Side-chain swaps in a nanobody against a stress-response A/B barrel protein

The nanobody covers a mostly helical surface of a stress-response A/B barrel domain-containing protein from Ustilaginomycotina, where charged side chains lie alongside hydrophobic ones. All structures and binding outcomes here are computed predictions, not measurements.

Target sequence: MPLIHIVLLKVKADIFEKGNGKDELVAKLDSLKELPIAKTNCQELSWGPPVYSERAKGWNYGLYTKFADKAAFEQYRDDEGHRSFVQTAITPNVDEVMAYDFEY

Starting nanobody: DVQLQASGGGSVQAGGSLRLSCVASQNVSNFFMVGWYRQVPGSQRERVALIFDKLTFYAGSVEGRFTISRDNAKNSIYLQMNNLKPEDSAVYYCRALYKKYYWGQGTQVTVSS

A model of the two together, with the target as the first chain:
């Protein structure tokens, strides 16, 4: 069963609202697609801001990823490169992270 | 802005070695990712090697033969290419992610059988 992995970020206001390093952070986030595990296991991978900020409840950036199955996602989740990406590109730049996964 | 100057290409017989160098206009320790790419005419650029954090990644076709490295003291990124094959012939580009992606100019590698 395909698995959709959605990640929402509350990127720090200093970055996104004041524009202090916004383009730099967006480029870093986009580079997730360069990791070998992402190239092999993510069938789809897209980042973007909310279209309707007033409905987004403070979540200001999102990731959509698609995997062939749960095993492909778990391999991605546990990958050393992916874990390092979370620690270097995501964690220092956000106040909160939410993940929401479903199969269909 | 960042400028990247790639060099070290040339002609070599199969089985030979070359070392590519990429000198940066600023401290390479500031780069979030660094890599080497190659392109044959009519094809998209192919990633050959990548440094991300303390990890290195290689294309399967070059694994065990190529080594990417970073030398902060010399502001340089290297690609050591051993046991070269004719299919390794391409224009090689270094790439760095700092505030955005920056590309070096290409350096030609030609491997004859």
């Amino acid at each position: 069963m395909p698995l959709i992995h959605i990640v929402l970020l509350k990127v720090k206001a200093d970055i996104f609202e004041k524009g202090n390093g916004k383009d730099e952070l967006v480029a870093k986030l986009d580079s997730l697609k360069e990791l070998p595990i992402a190239k092999t296991n993510c069938q789809e991978l897209s980042w973007g801001p909310p279209v309707y900020s007033e409905r987004a409840k403070g979540w200001n950036y999102g990731l959509y990823t698609k995997f062939a199955d749960k095993a492909a996602f778990e391999q991605y989740r546990d990958d050393e490169g992916h874990r390092s990406f979370v620690q270097t590109a995501i964690t220092p730049n956000v106040d909160e992270v939410m993940a929401y996964d479903f199969e269909y | 802005d960042v400028q990247l100057q790639a060099s070290g290409g040339g002609s070599v017989q199969a089985g030979g070695s070359l070392r590519l160098s990429c000198v940066a206009s600023q401290n390479v320790s500031n780069f979030f990712m660094v890599g080497w790419y190659r392109q044959v005419p009519g094809s998209q650029r192919e990633r050959v090697a990548l440094i991300f954090d303390k990890l290195t990644f290689y294309a399967g076709s070059v694994e065990g033969r190529f080594t990417i490295s970073r030398d902060n003291a010399k502001n340089s990124i290297y690609l050591q290419m051993n046991n070269l094959k004719p299919e390794d012939s391409a224009v090689y580009y270094c790439r760095a992610l700092y505030k955005k992606y920056y590309w070096g100019q290409g350096t030609q590698v030609t491997v004859s059988s």

Numbering is sequential along each chain, without an antibody scheme. Every swap is in the nanobody, and each mutant is built from and compared with the best design so far.

1. Problem: What does D53H in CDR2 do? Solution: It is expected to hurt badly. Asp53 hydrogen-bonds to the target's Ser84, whereas the mutant has no reliable placement. A bulkier imidazole may be unable to replace that short carboxylate.

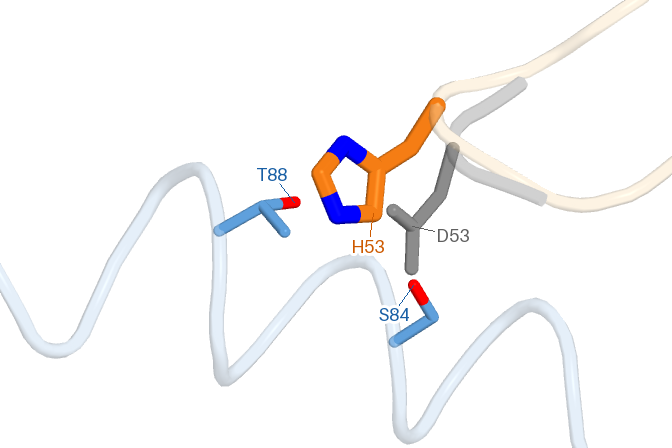
D53H overlaid on the earlier pose near target Ser84 and Thr88, with the old side chain gray, the new one orange and target residues blue. These views use one predicted model apiece and draw its polar contacts as dashes; some don't hold up in repeat predictions, and the text doesn't count them.

2. Problem: How does F52T, also in CDR2, fare? Solution: The mutant is far less likely to bind, by the model. Phe52 rests against the target's Leu35, Ser84 and Phe85. With threonine the docking becomes uncertain, perhaps because a small polar residue cannot cover this largely hydrophobic patch.

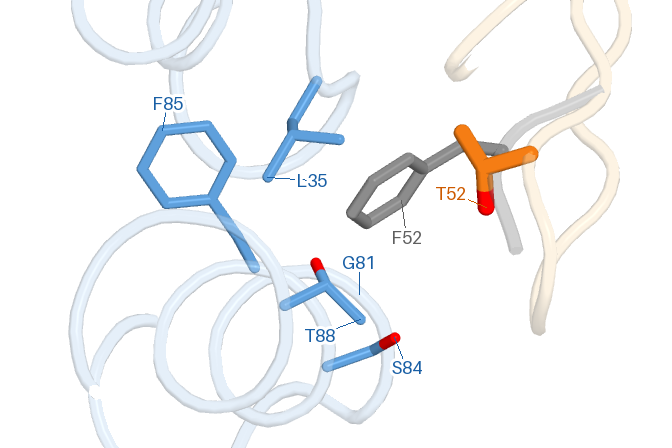
F52T overlaid on the earlier pose near target Leu35, Ser84 and Phe85.

3. Problem: What follows from F52I+L97G, spanning CDR2 and CDR3? Solution: The pair is expected to hurt severely, and no dependable pose emerges. It removes both the Phe52 ring and the leucine that touches the target's Ala27, so neither swap can be blamed alone.

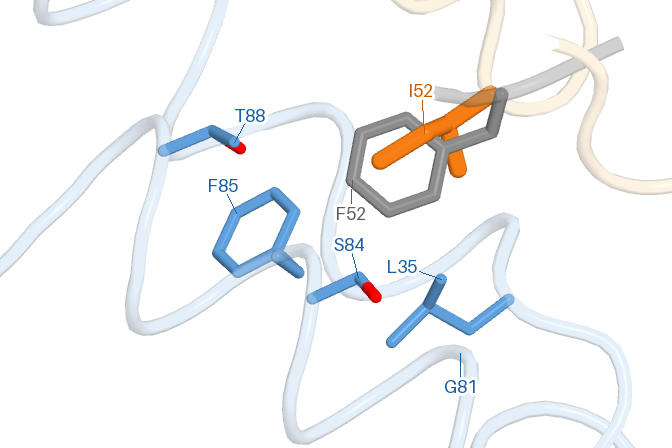
F52I beside target Leu35, Ser84 and Phe85.

4. Problem: What about F52L? Solution: Binding is much less likely, by the model. Leucine still reaches the target's Leu35, Ser84 and Phe85, and nearby nanobody residues gain contacts, but Asp53 loses its hydrogen bond to Ser84. The ring's shape may help hold CDR2 in position.

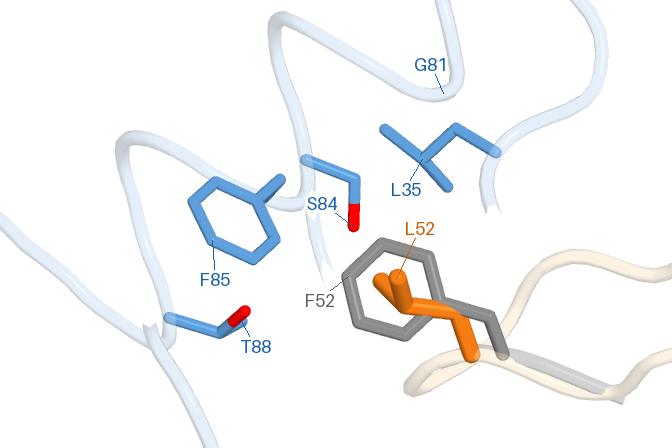
F52L beside target Leu35, Ser84 and Phe85.

5. Problem: How does D53H+K100M, in CDR2 and CDR3, compare? Solution: It is expected to hurt greatly, leaving the complex ill-defined. Lys100 only grazes the target's Ala27, while Asp53 bonds to Ser84. D53H is already damaging alone, and methionine does not rescue it.

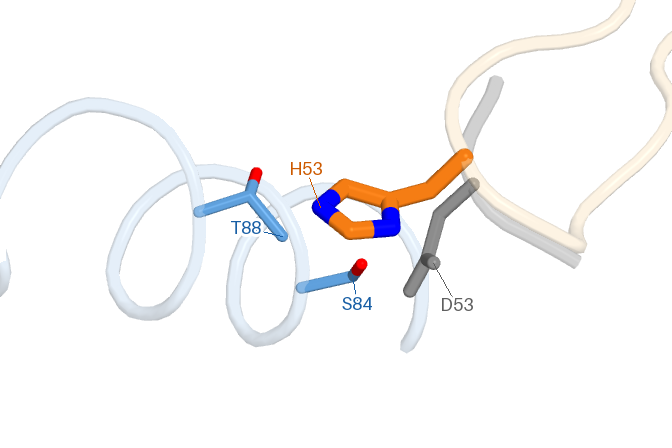
D53H overlaid on the earlier pose near target Ser84 and Thr88.

6. Problem: What is the effect of Y98R in CDR3? Solution: The mutant is about as likely to bind, by the model, and is not kept. Arginine could pair with the target's Glu24, but here it merely brushes that residue, as tyrosine does.

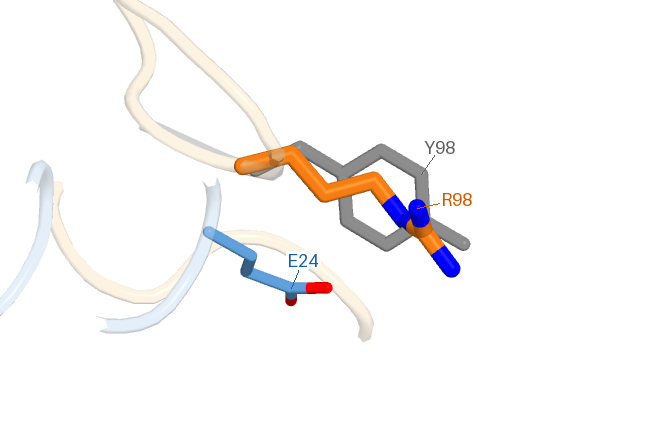
Y98R beside target Glu24.

7. Problem: What happens with F32Y+F57H, in CDR1 and CDR2? Solution: These swaps are expected to hurt substantially. Phe32 lies against the target's Lys28, Phe85, Thr88 and Ala89, and Phe57 against Pro36. With both rings more polar, no convincing pose appears, though this mutant cannot separate their effects.

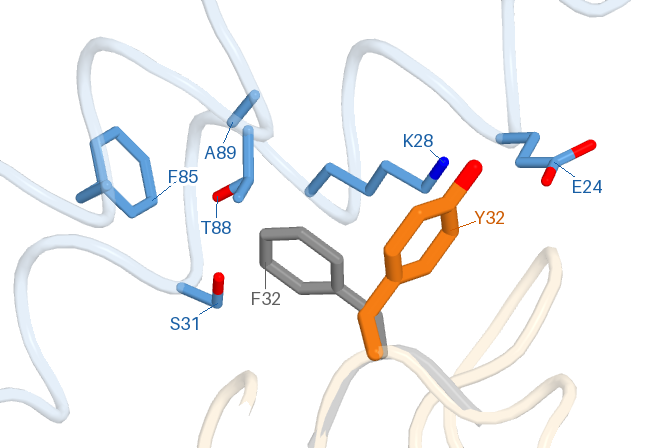
F32Y overlaid on the earlier pose near target Lys28, Phe85, Thr88 and Ala89.

8. Problem: How does Y98R+K99Y in CDR3 fare? Solution: It is expected to help, and becomes the best design so far. Arg98 now forms a salt bridge with the target's Glu24. Tyr99 keeps the lysine's contact with Glu24 and adds Asn20, while the nanobody's Tyr101 settles against Glu34. Since Y98R alone is neutral, Tyr99 seems to matter, either directly or by positioning the arginine.

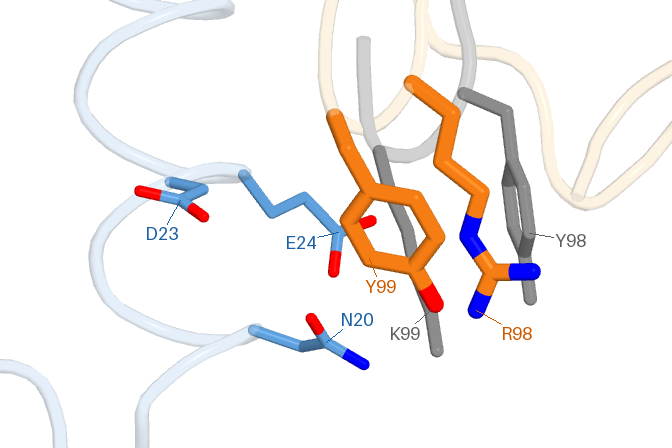
Y98R+K99Y beside target Asn20, Asp23 and Glu24.

9. Problem: What does L97W in CDR3 do? Solution: By the model, the mutant is far less likely to bind. Leu97 fits against the target's Ala27, but with tryptophan there is no trustworthy arrangement. The large indole probably lacks room against the helix.

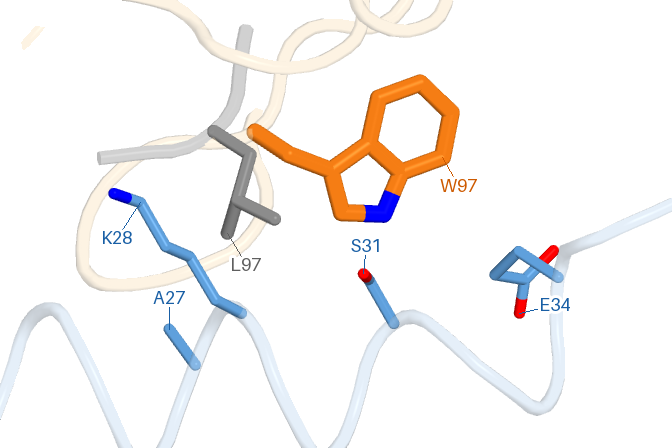
L97W beside target Ala27, Lys28, Ser31 and Glu34.

10. Problem: What comes of F32M+R98N, in CDR1 and CDR3? Solution: The combination is expected to hurt badly, and its placement is uncertain. Flexible methionine replaces the ring on the target's Phe85 patch, and neutral asparagine cannot form a salt bridge with Glu24. Either change could be responsible.

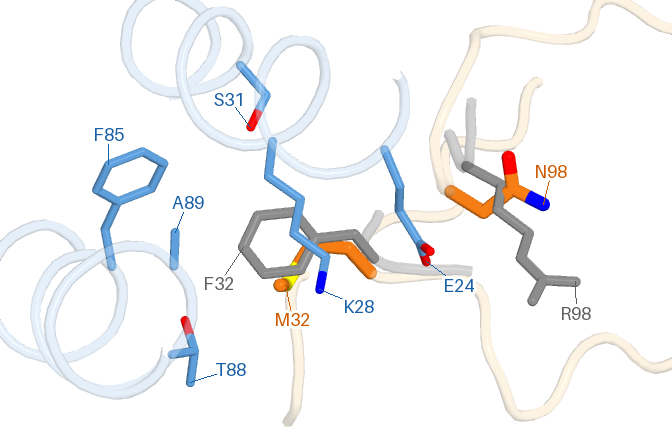
F32M+R98N overlaid on the earlier pose near target Glu24, Lys28 and Phe85.

11. Problem: How does F32I in CDR1 compare? Solution: It makes binding much less likely, by the model, and yields no clear pose. Isoleucine is hydrophobic too, but its branched shape probably cannot span the target's Lys28, Phe85, Thr88 and Ala89 as a flat ring does.

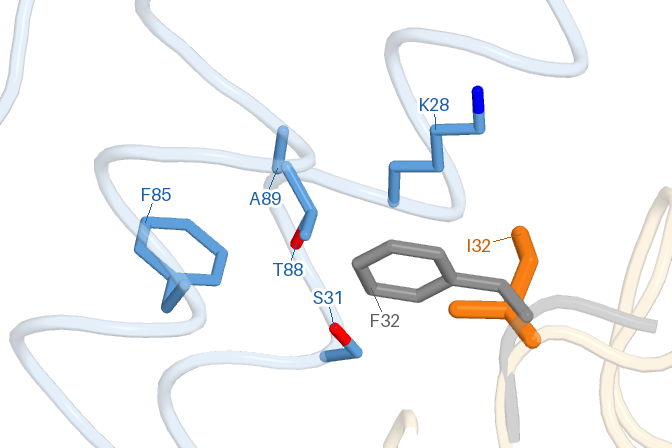
F32I beside target Lys28, Phe85, Thr88 and Ala89.

12. Problem: What about D53S+R98D, in CDR2 and CDR3? Solution: Together they are expected to hurt heavily, with no reliable docking. Serine replaces the aspartate that bonds to the target's Ser84, and Asp98 puts a negative charge where arginine pairs with Glu24. Repulsion is plausible, but neither swap is tested alone.

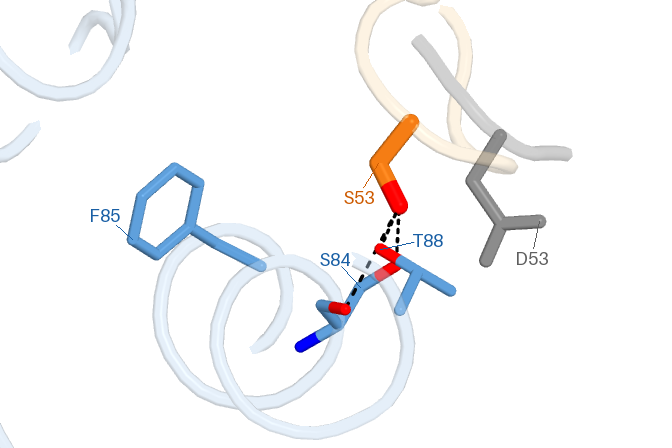
D53S beside target Ser84, Phe85 and Thr88.

13. Problem: What is the effect of L97R? Solution: This mutant is far less likely to bind, by the model. Arg97 loses leucine's contact with the target's Ala27 and finds no stable partner. The nanobody shifts, and its Phe32 leaves Phe85, Thr88 and Ala89. Like tryptophan, arginine may be too large for this spot, and it adds a charge.

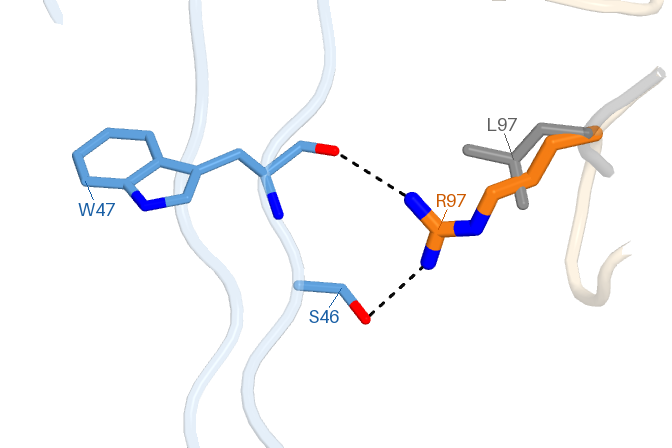
L97R with target Ser46 and Trp47, the earlier nanobody overlaid on the new pose.

14. Problem: How does F32L+F52N, in CDR1 and CDR2, fare? Solution: It is expected to hurt severely, and the model finds no convincing complex. Both rings that meet the target's Phe85 are gone. The result fits earlier losses at each position without revealing either swap's share.

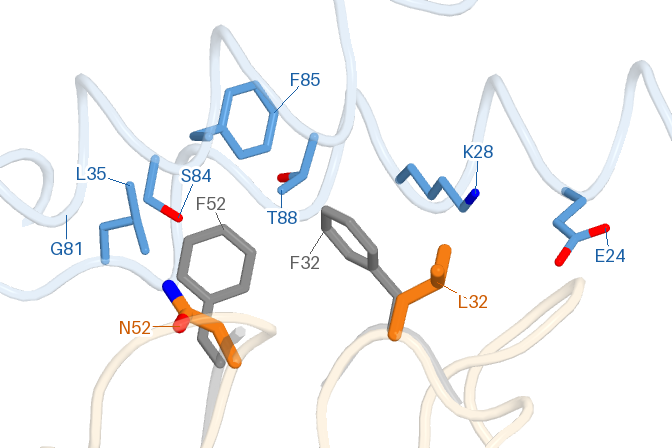
F32L+F52N overlaid on the earlier pose near target Lys28, Leu35 and Phe85.

15. Problem: What does F57Y in CDR2 do? Solution: The mutant is more likely to bind, by the model, and is now the best design so far. Tyrosine keeps the ring against the target's Pro36, and the nanobody's Tyr101 gains a hydrogen bond to Glu34. The added hydroxyl shows no bond of its own to the target, so the contacts explain the gain only indirectly.

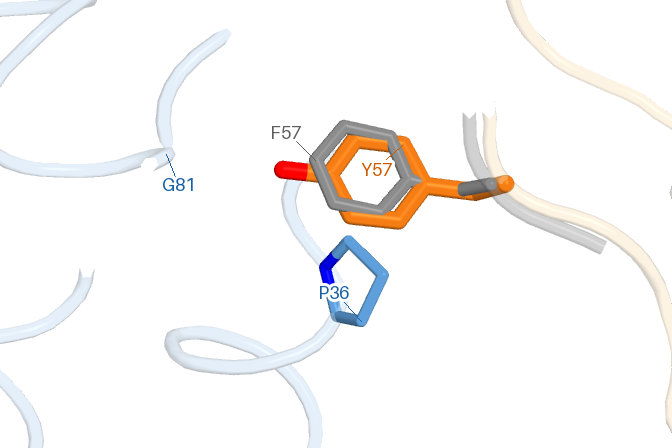
F57Y beside target Pro36 and Gly81.

16. Problem: What happens with F52I alone? Solution: It is expected to hurt greatly. Ile52 retains the target's Leu35 but loses Ser84 and Phe85. The nanobody's Asp53 gains Thr88, yet Phe32 loses it, Met33 leaves Ser31, and Arg47 loses its salt bridge with Glu34. The ring at 52 seems to support the wider interface.

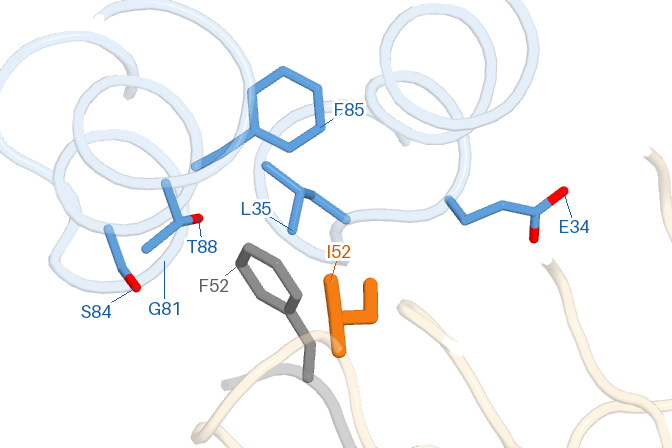
F52I beside target Glu34, Leu35, Ser84 and Phe85.

17. Problem: How does F32Y fare alone? Solution: It is expected neither to help nor to hurt, and is not kept. Tyr32 stays against the target's Lys28 and Thr88, and a new hydrogen bond to Thr88 may offset losing Phe85 and Ala89. This casts suspicion on F57H in mutant 7, although the parent design differs.

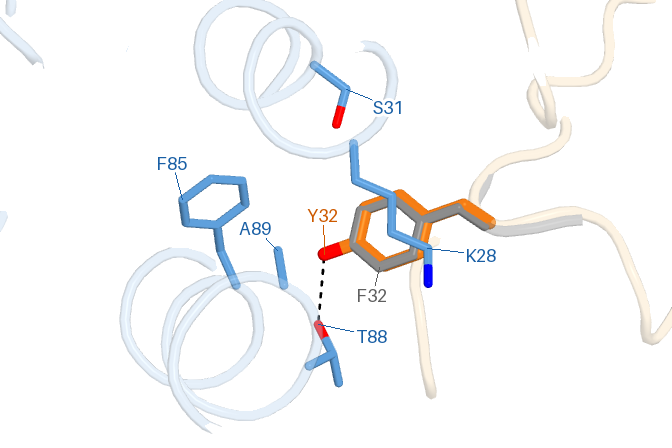
F32Y beside target Lys28, Phe85, Thr88 and Ala89.

The best design overall is mutant 15, carrying F57Y+Y98R+K99Y. Its interface is confidently predicted, and by the model it is far more likely to bind than the starting nanobody.

Final nanobody: DVQLQASGGGSVQAGGSLRLSCVASQNVSNFFMVGWYRQVPGSQRERVALIFDKLTYYAGSVEGRFTISRDNAKNSIYLQMNNLKPEDSAVYYCRALRYKYYWGQGTQVTVSS

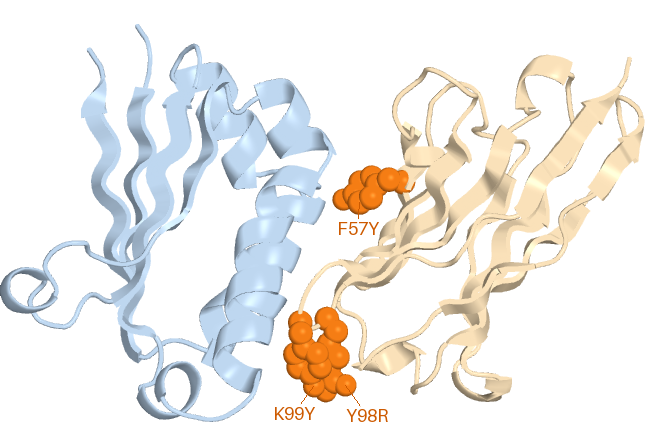
The final complex, with the target pale blue, the nanobody pale orange and side chains that differ from the start as orange spheres.

For this target, the predictions favor aromatic rings around its Phe85: phenylalanine at nanobody position 52, and phenylalanine or tyrosine at 32. They also favor keeping Asp53 opposite the target's Ser84, a compact leucine at 97 against Ala27, and tyrosine at 57 over Pro36.

The target's acidic residues take positive and polar partners. Its Glu34 pairs with the nanobody's Arg47 and Arg95 and hydrogen-bonds to Tyr101, though none of these three is varied. Its Glu24 is best served by Arg98 together with Tyr99, which also covers the target's Asn20.

The predictions disfavor replacing the rings at 32 or 52 with non-aromatic side chains, even hydrophobic ones, as well as histidine at 53 and tryptophan or arginine at 97. Histidine at 57 and asparagine or aspartate at 98 are also suspect, but appear only alongside other swaps.